# Exploring a minibinder's interface, trial by trial

The target is a cyclo-malto-dextrinase C-terminal domain-containing protein from Bacteroidaceae.

Target sequence: MEKKTVKYHIPQHGIYMYARTNSGKTELIVLNSTNTEQVVANKYYRMMTNDSKSGKELVSGKKIDLTRNMTVGARQSLIIEL

Starting binder: MKTKEEIIEERKRLARKALEIFKEAAKEEGYKYMKVREYDYLGGLMLELEISNEEDDEIEENEILFKFKN

Here is the predicted structure of the unmutated complex.
């Protein structure tokens, strides 16, 4: 079985981030567990993105700019392929 | 409104709960080892995990190695 690397981070209240890296591919999952839209400043989440400048959000199919602040809607989950 | 200290302790409790979940998942997938590094970064708690079947002999002071029974 291949070695797995996992990062888990809570940058602010109600925001949970989980990144799993297998064979050089990283998936980043972001959850806002609150009923309020939240913004996560880039400096508080960028350690989760392995210096990537952008990612593909898999539910919407849209590109996310990982050099900006990240907006996560109330109760929203994001799945971002780096 | 929660105090700064209360927020930090809440994050620590949540991180420990997540760690237990990660440990159980690794065991169910048949892995033998999980190396854990926990540190504070910008007021947030970071957990970094390396899950493997090879024992790492180089465990640093801020790292904990969990060995799972088969």

All structures and binding outcomes here are computed predictions, not laboratory measurements.

## Trial 1: tyrosine 31 to isoleucine, isoleucine 51 to methionine

True or false: these binder substitutions weaken binding relative to the starting design.

Prediction: True, and no reliable complex emerges. Originally, binder Tyr31 rests against target Met1 and Lys4 and hydrogen-bonds to the Glu2 backbone, while binder Ile51 pairs backbones with target Lys4. Losing the tyrosine hydroxyl may matter, though either substitution could be responsible.

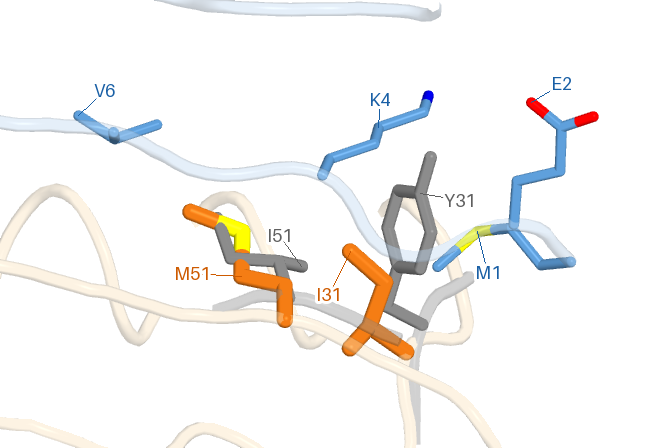
Tyrosine 31 to isoleucine and isoleucine 51 to methionine (old gray, new orange) near target Met1, Glu2 and Lys4 (blue). Here and below, any dashes link polar atoms that lie close in one sampled model; a bond that most other predictions lack is treated as absent in the text.

## Trial 2: alanine 15 to glutamate, leucine 49 to tryptophan, asparagine 53 to leucine

Should we expect these substitutions to preserve binding or change it?

Prediction: Change it, much for the worse, leaving the binder's placement uncertain. Binder Leu49 lies against target Val6, whereas binder Ala15 and Asn53 only graze the target. Bulky tryptophan may crowd the paired strands.

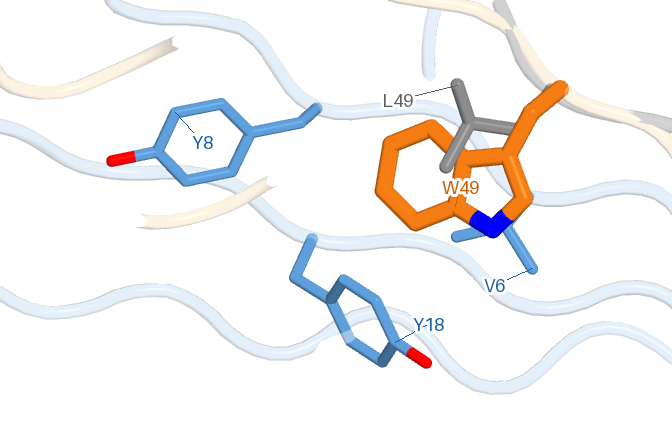
Leucine 49 to tryptophan near target Val6, Tyr8 and Tyr18.

## Trial 3: arginine 11 to histidine, methionine 46 to valine

Is this variant going to bind worse?

Prediction: No, better, and it becomes the current lead. Binder His11 keeps target Ile10 but releases Pro11 and Gln12; binder Val46 keeps target His9 and Met47 but releases Met48. Meanwhile, binder Tyr41 gains contact with target Tyr44 and a hydrogen bond to the Lys43 backbone, which may outweigh those losses.

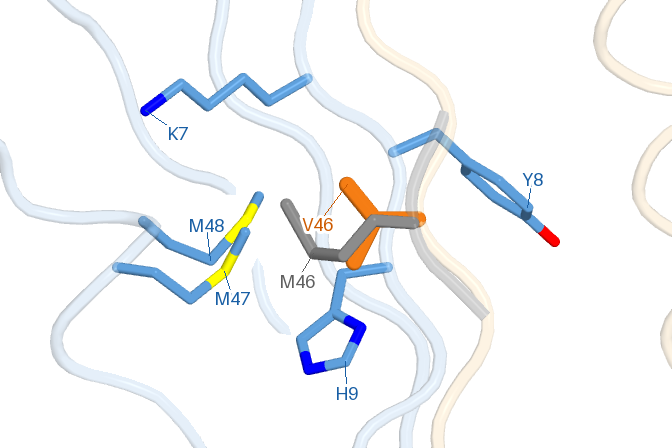
Methionine 46 to valine near target His9, Met47 and Met48.

## Trial 4: tyrosine 41 to glutamine, leucine 47 to tyrosine

True or false: this variant binds less tightly than the current lead.

Prediction: True, far less tightly, with no dependable structure. Glutamine probably cannot replace binder Tyr41's ring against target His9, Tyr44 and Met47. Enlarging binder Leu47 might also disturb its backbone pairing with target Tyr8.

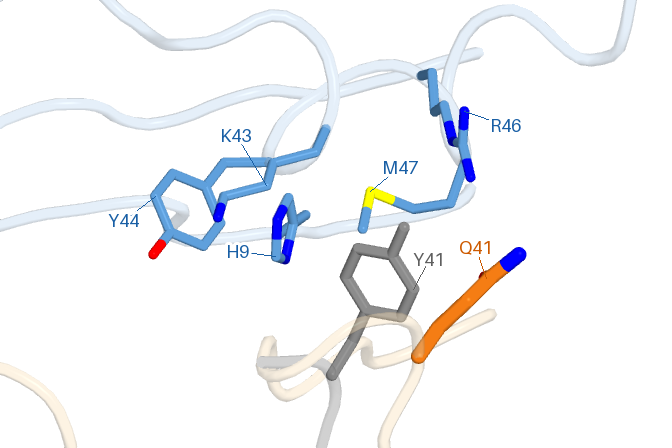
Tyrosine 41 to glutamine near target His9, Tyr44 and Met47.

## Trial 5: histidine 11 to phenylalanine, tyrosine 41 to phenylalanine, isoleucine 64 to aspartate

Should we expect binding to stay intact or shift?

Prediction: It worsens sharply, and the complex is unresolved. Phenylalanine lacks the hydroxyl linking binder Tyr41 to the target's Lys43 backbone, a plausible cause. Replacing binder His11, beside target Ile10, or binder Ile64, which has no lasting target contact, could also contribute.

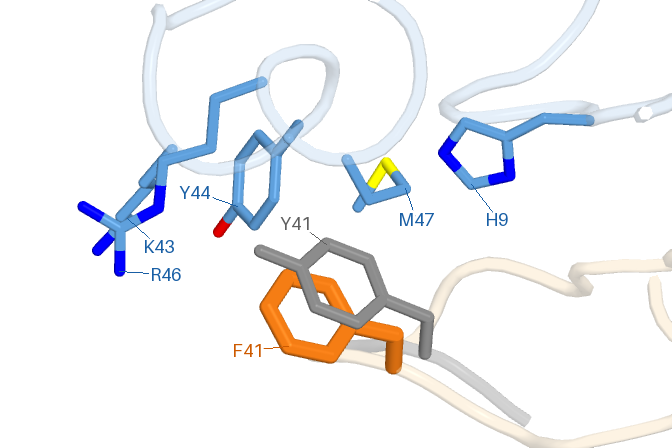
Tyrosine 41 to phenylalanine near target Lys43, Tyr44 and Met47.

## Trial 6: leucine 42 to phenylalanine

Is this substitution going to weaken binding?

Prediction: No, it strengthens binding and joins the current lead. Binder Leu42 touches target Lys43 and Tyr44, while its replacement touches only Tyr44. An aromatic ring may suit that tyrosine's flat surface better than a branched chain does.

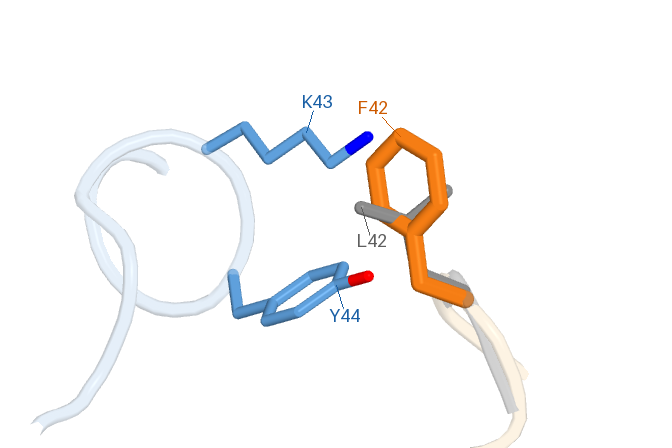
Leucine 42 to phenylalanine near target Lys43 and Tyr44.

## Trial 7: tyrosine 41 to alanine, phenylalanine 42 to tyrosine

True or false: this pair loosens binding.

Prediction: True. Binder Ala41 merely brushes target His9 and Met47, and binder Val46 loses target Met47. Binder Tyr42 adds contacts with target His9 and Lys43, and binder Glu48 forms a salt bridge with target Lys7, but the gains apparently cannot replace the ring and hydroxyl at 41.

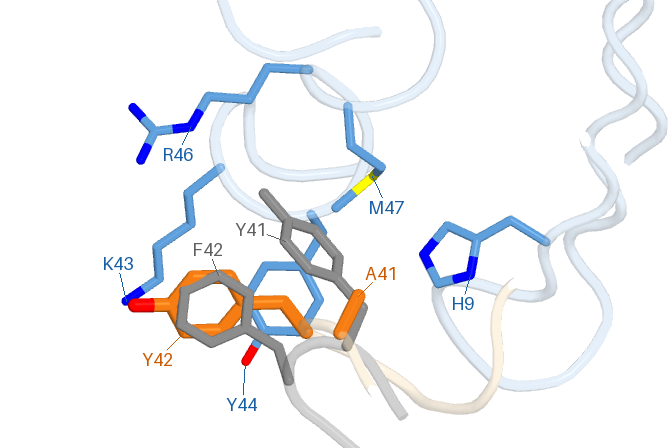
Tyrosine 41 to alanine and phenylalanine 42 to tyrosine near target His9, Tyr44 and Met47.

## Trial 8: phenylalanine 22 to leucine, glycine 44 to alanine

Should we expect this pair to leave binding intact or change it?

Prediction: Change it, greatly for the worse. Binder Phe22 spans target Val6, Tyr8 and Tyr18; leucine reaches only Val6. Binder Ala44, like the glycine, makes only glancing contact, so lost aromatic packing seems the likelier cause.

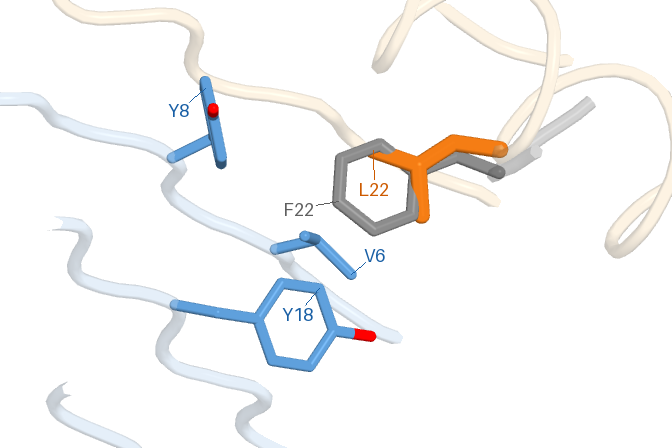
Phenylalanine 22 to leucine near target Val6, Tyr8 and Tyr18.

## Trial 9: histidine 11 to phenylalanine, asparagine 62 to aspartate, glutamate 63 to phenylalanine

Will this variant bind worse?

Prediction: Yes, far worse. Binder position 11 still touches target Ile10, and binder positions 62 and 63 still lack steady target contact. Yet binder Phe22 loses target Tyr8 and Tyr18, suggesting an indirect shift that the local contacts do not explain.

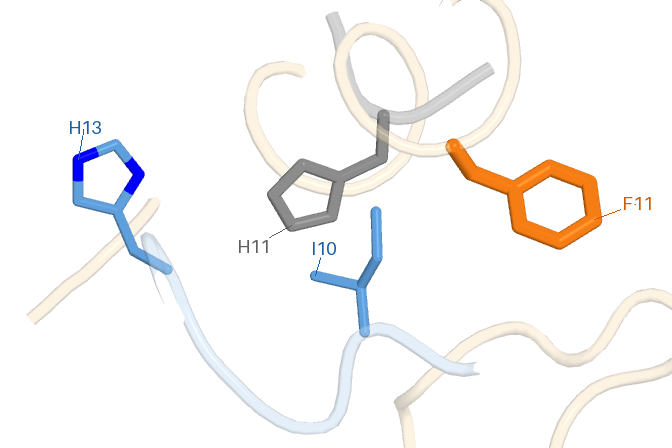
Histidine 11 to phenylalanine near target Ile10 and His13.

## Trial 10: isoleucine 51 to leucine

True or false: this substitution reduces affinity.

Prediction: True. Binder Leu51 keeps the backbone hydrogen bond with target Lys4 and adds packing there, so the contacts do not explain the decline. Isoleucine's general preference for strands might.

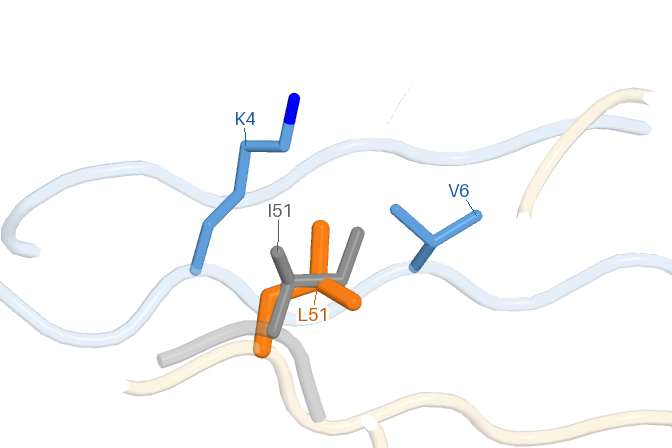
Isoleucine 51 to leucine near target Lys4 and Val6.

## Trial 11: histidine 11 to asparagine, glutamate 29 to arginine

Should we expect these helix substitutions to maintain binding or alter it?

Prediction: Alter it, for the worse. Binder Asn11 retains target Ile10, but binder Arg29 replaces a salt bridge to target Lys4 with neighboring positive charges. Repulsion may explain why binder Tyr31 also lets go of target Met1 and Glu2.

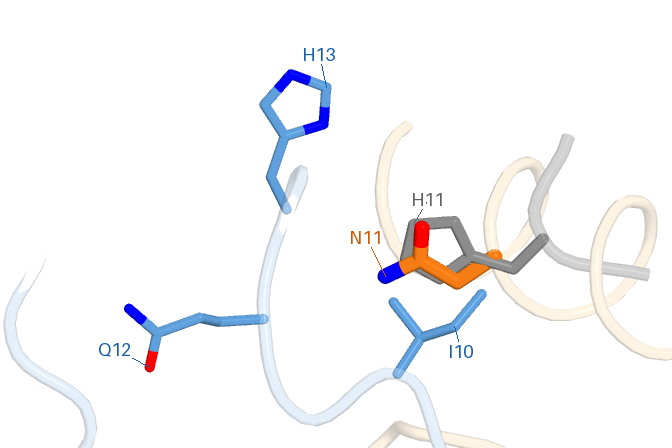
Histidine 11 to asparagine near target Ile10, Gln12 and His13.

## Trial 12: tyrosine 31 to threonine, phenylalanine 42 to alanine, leucine 45 to threonine

Is this combination going to bind worse?

Prediction: Yes, much worse, with no trustworthy placement. It removes the binder's rings against target Met1, Lys4 and Tyr44, and alters binder Leu45, whose backbone bonds to target His9 and Ile10. Several footholds may weaken together.

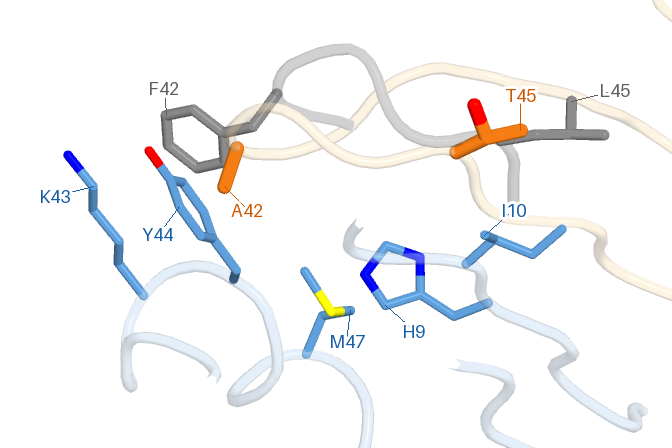
Phenylalanine 42 to alanine and leucine 45 to threonine near target His9, Ile10 and Tyr44.

## Trial 13: tyrosine 39 to glutamate

True or false: this variant holds the target less tightly.

Prediction: True, by a wide margin. Binder Tyr39 only skims target Met47, and glutamate makes no stable contact. However, binder Tyr41 loses its contacts with target His9, Lys43 and Tyr44, suggesting that Tyr39 supports the adjoining binder loop.

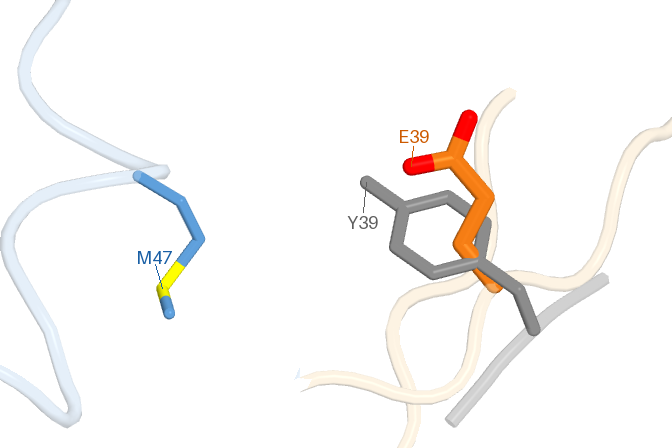
Tyrosine 39 to glutamate near target Met47.

## Trial 14: leucine 45 to tyrosine

Should we expect affinity to hold steady or move?

Prediction: It falls steeply. The backbone bonds to target His9 and Ile10 survive, but binder Ala18 and Phe22 lose target Tyr8, while binder Ala15 gains it and binder Ile7 reaches target His13. The larger side chain may displace the binder's helix.

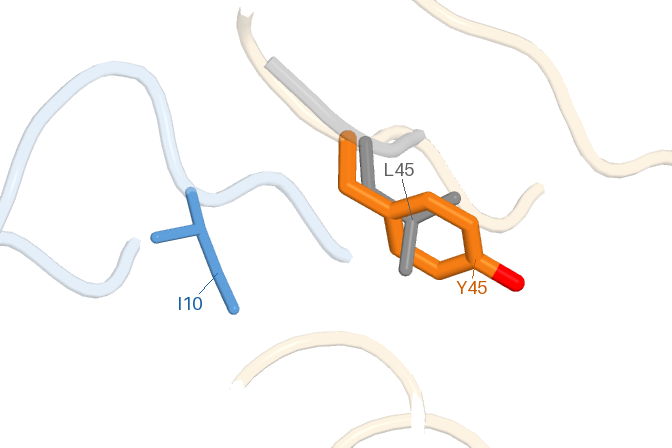
Leucine 45 to tyrosine near target Ile10.

## Trial 15: valine 46 to leucine, glutamate 48 to histidine, glutamate 50 to aspartate

Are these strand substitutions going to make binding worse?

Prediction: No, far better, and all three enter the current lead. Binder Leu46 reaches target Met48 as well as His9 and Met47. Binder His48 keeps target Lys7 and adds Thr5. Binder Asp50 touches target Lys3 and hydrogen-bonds to Thr5, both of which glutamate only grazes. The strand seems to fit more closely, though no substitution can be credited alone.

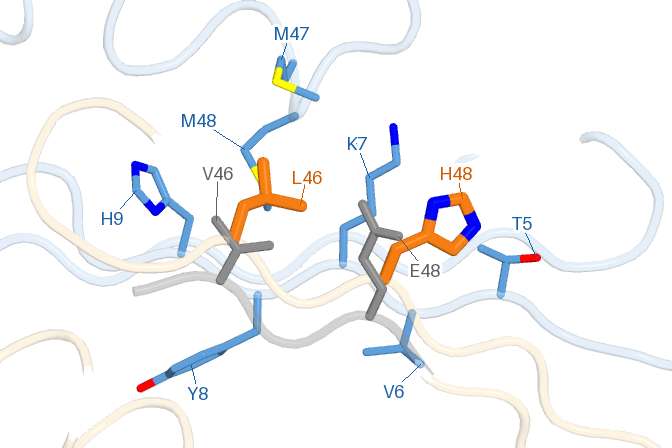
Valine 46 to leucine and glutamate 48 to histidine near target Thr5, Lys7 and Met48.

## Trial 16: phenylalanine 22 to tyrosine

True or false: this substitution weakens binding.

Prediction: True, severely, and no convincing complex forms. Binder Phe22 nestles against target Tyr8 and Tyr18, where an added hydroxyl may lack room or a hydrogen-bonding partner.

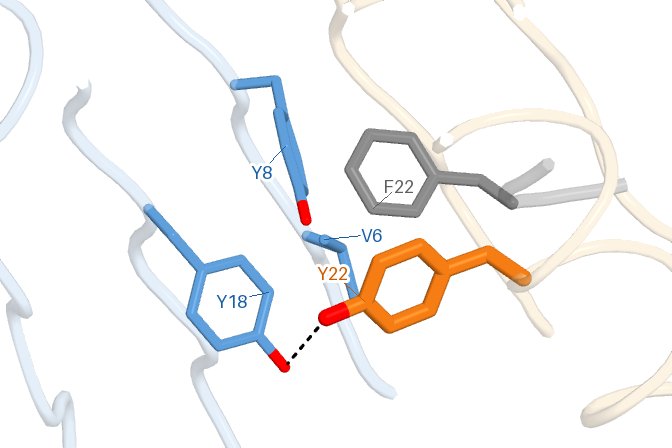
Phenylalanine 22 to tyrosine near target Val6, Tyr8 and Tyr18.

## Trial 17: tyrosine 41 to phenylalanine, leucine 46 to valine

Should we expect this pair to preserve binding or change it?

Prediction: Change it, much for the worse. Binder Phe41 keeps packing against target Tyr44 and Met47 but loses His9 and the hydrogen bonds to the Lys43, Arg46 and Met47 backbones. Binder Val46 loses target Met48. Both substitutions may contribute.

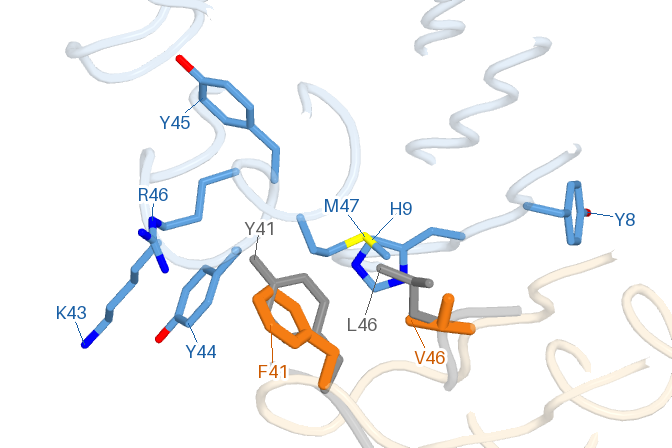
Tyrosine 41 to phenylalanine and leucine 46 to valine near target His9, Lys43, Arg46 and Met47.

## Trial 18: phenylalanine 22 to alanine, phenylalanine 42 to isoleucine

Will this variant bind worse than the current lead?

Prediction: Yes, far worse, and its position on the target is unclear. Binder Phe22 covers target Tyr8 and Tyr18, and binder Phe42 covers target Lys43 and Tyr44. Removing the rings probably weakens both patches.

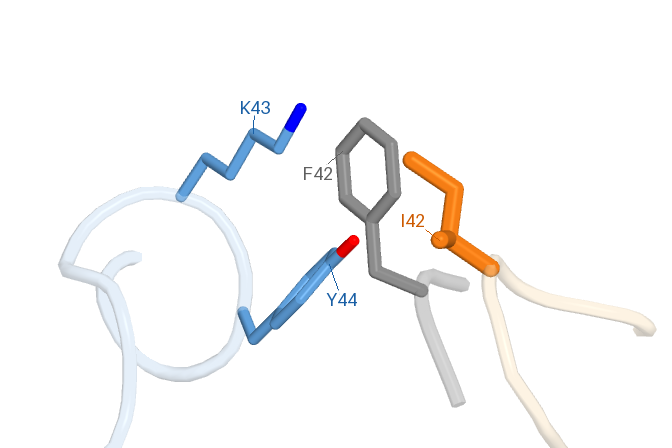
Phenylalanine 42 to isoleucine near target Lys43 and Tyr44.

## What this target wants from a binder

The best design comes from trial 15 and is predicted to bind far better than the start. It carries His11, Phe42, Leu46, His48 and Asp50.

Final binder: MKTKEEIIEEHKRLARKALEIFKEAAKEEGYKYMKVREYDYFGGLLLHLDISNEEDDEIEENEILFKFKN

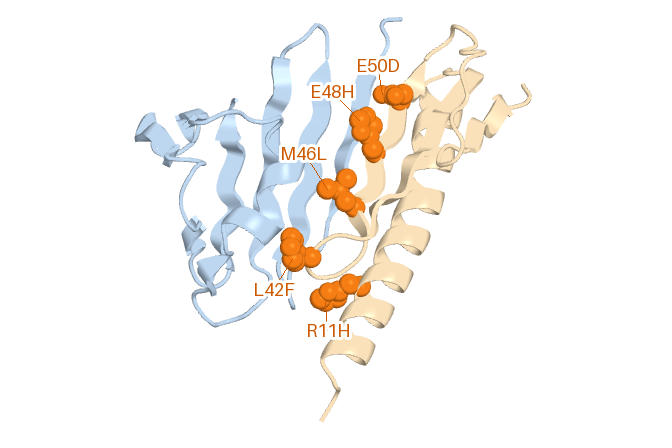
The final complex, with the target pale blue, the binder pale orange and substituted side chains as orange spheres.

The predictions favor a binder strand whose Leu47, Leu49 and Ile51 pair backbones with target Tyr8, Val6 and Lys4. Along it, they favor hydrophobic Leu46 against target Met47 and Met48, combined with polar His48 and Asp50 near target Thr5.

They also favor specific aromatics on the binder: Phe22 against target Tyr8 and Tyr18, Phe42 against target Tyr44, and Tyr41 with its hydroxyl bonded to the target helix's backbone, apparently supported by binder Tyr39. Near target Lys4, the preferred binders keep acidic Glu29 and aromatic Tyr31.

The modelled outcomes argue against tyrosine at binder positions 22 or 45, glutamate at 39 and leucine at 51. Less certainly, because these changes come in combinations, they discourage shrinking Phe22, replacing Tyr41, putting phenylalanine at 11 or placing positive charge beside target Lys4.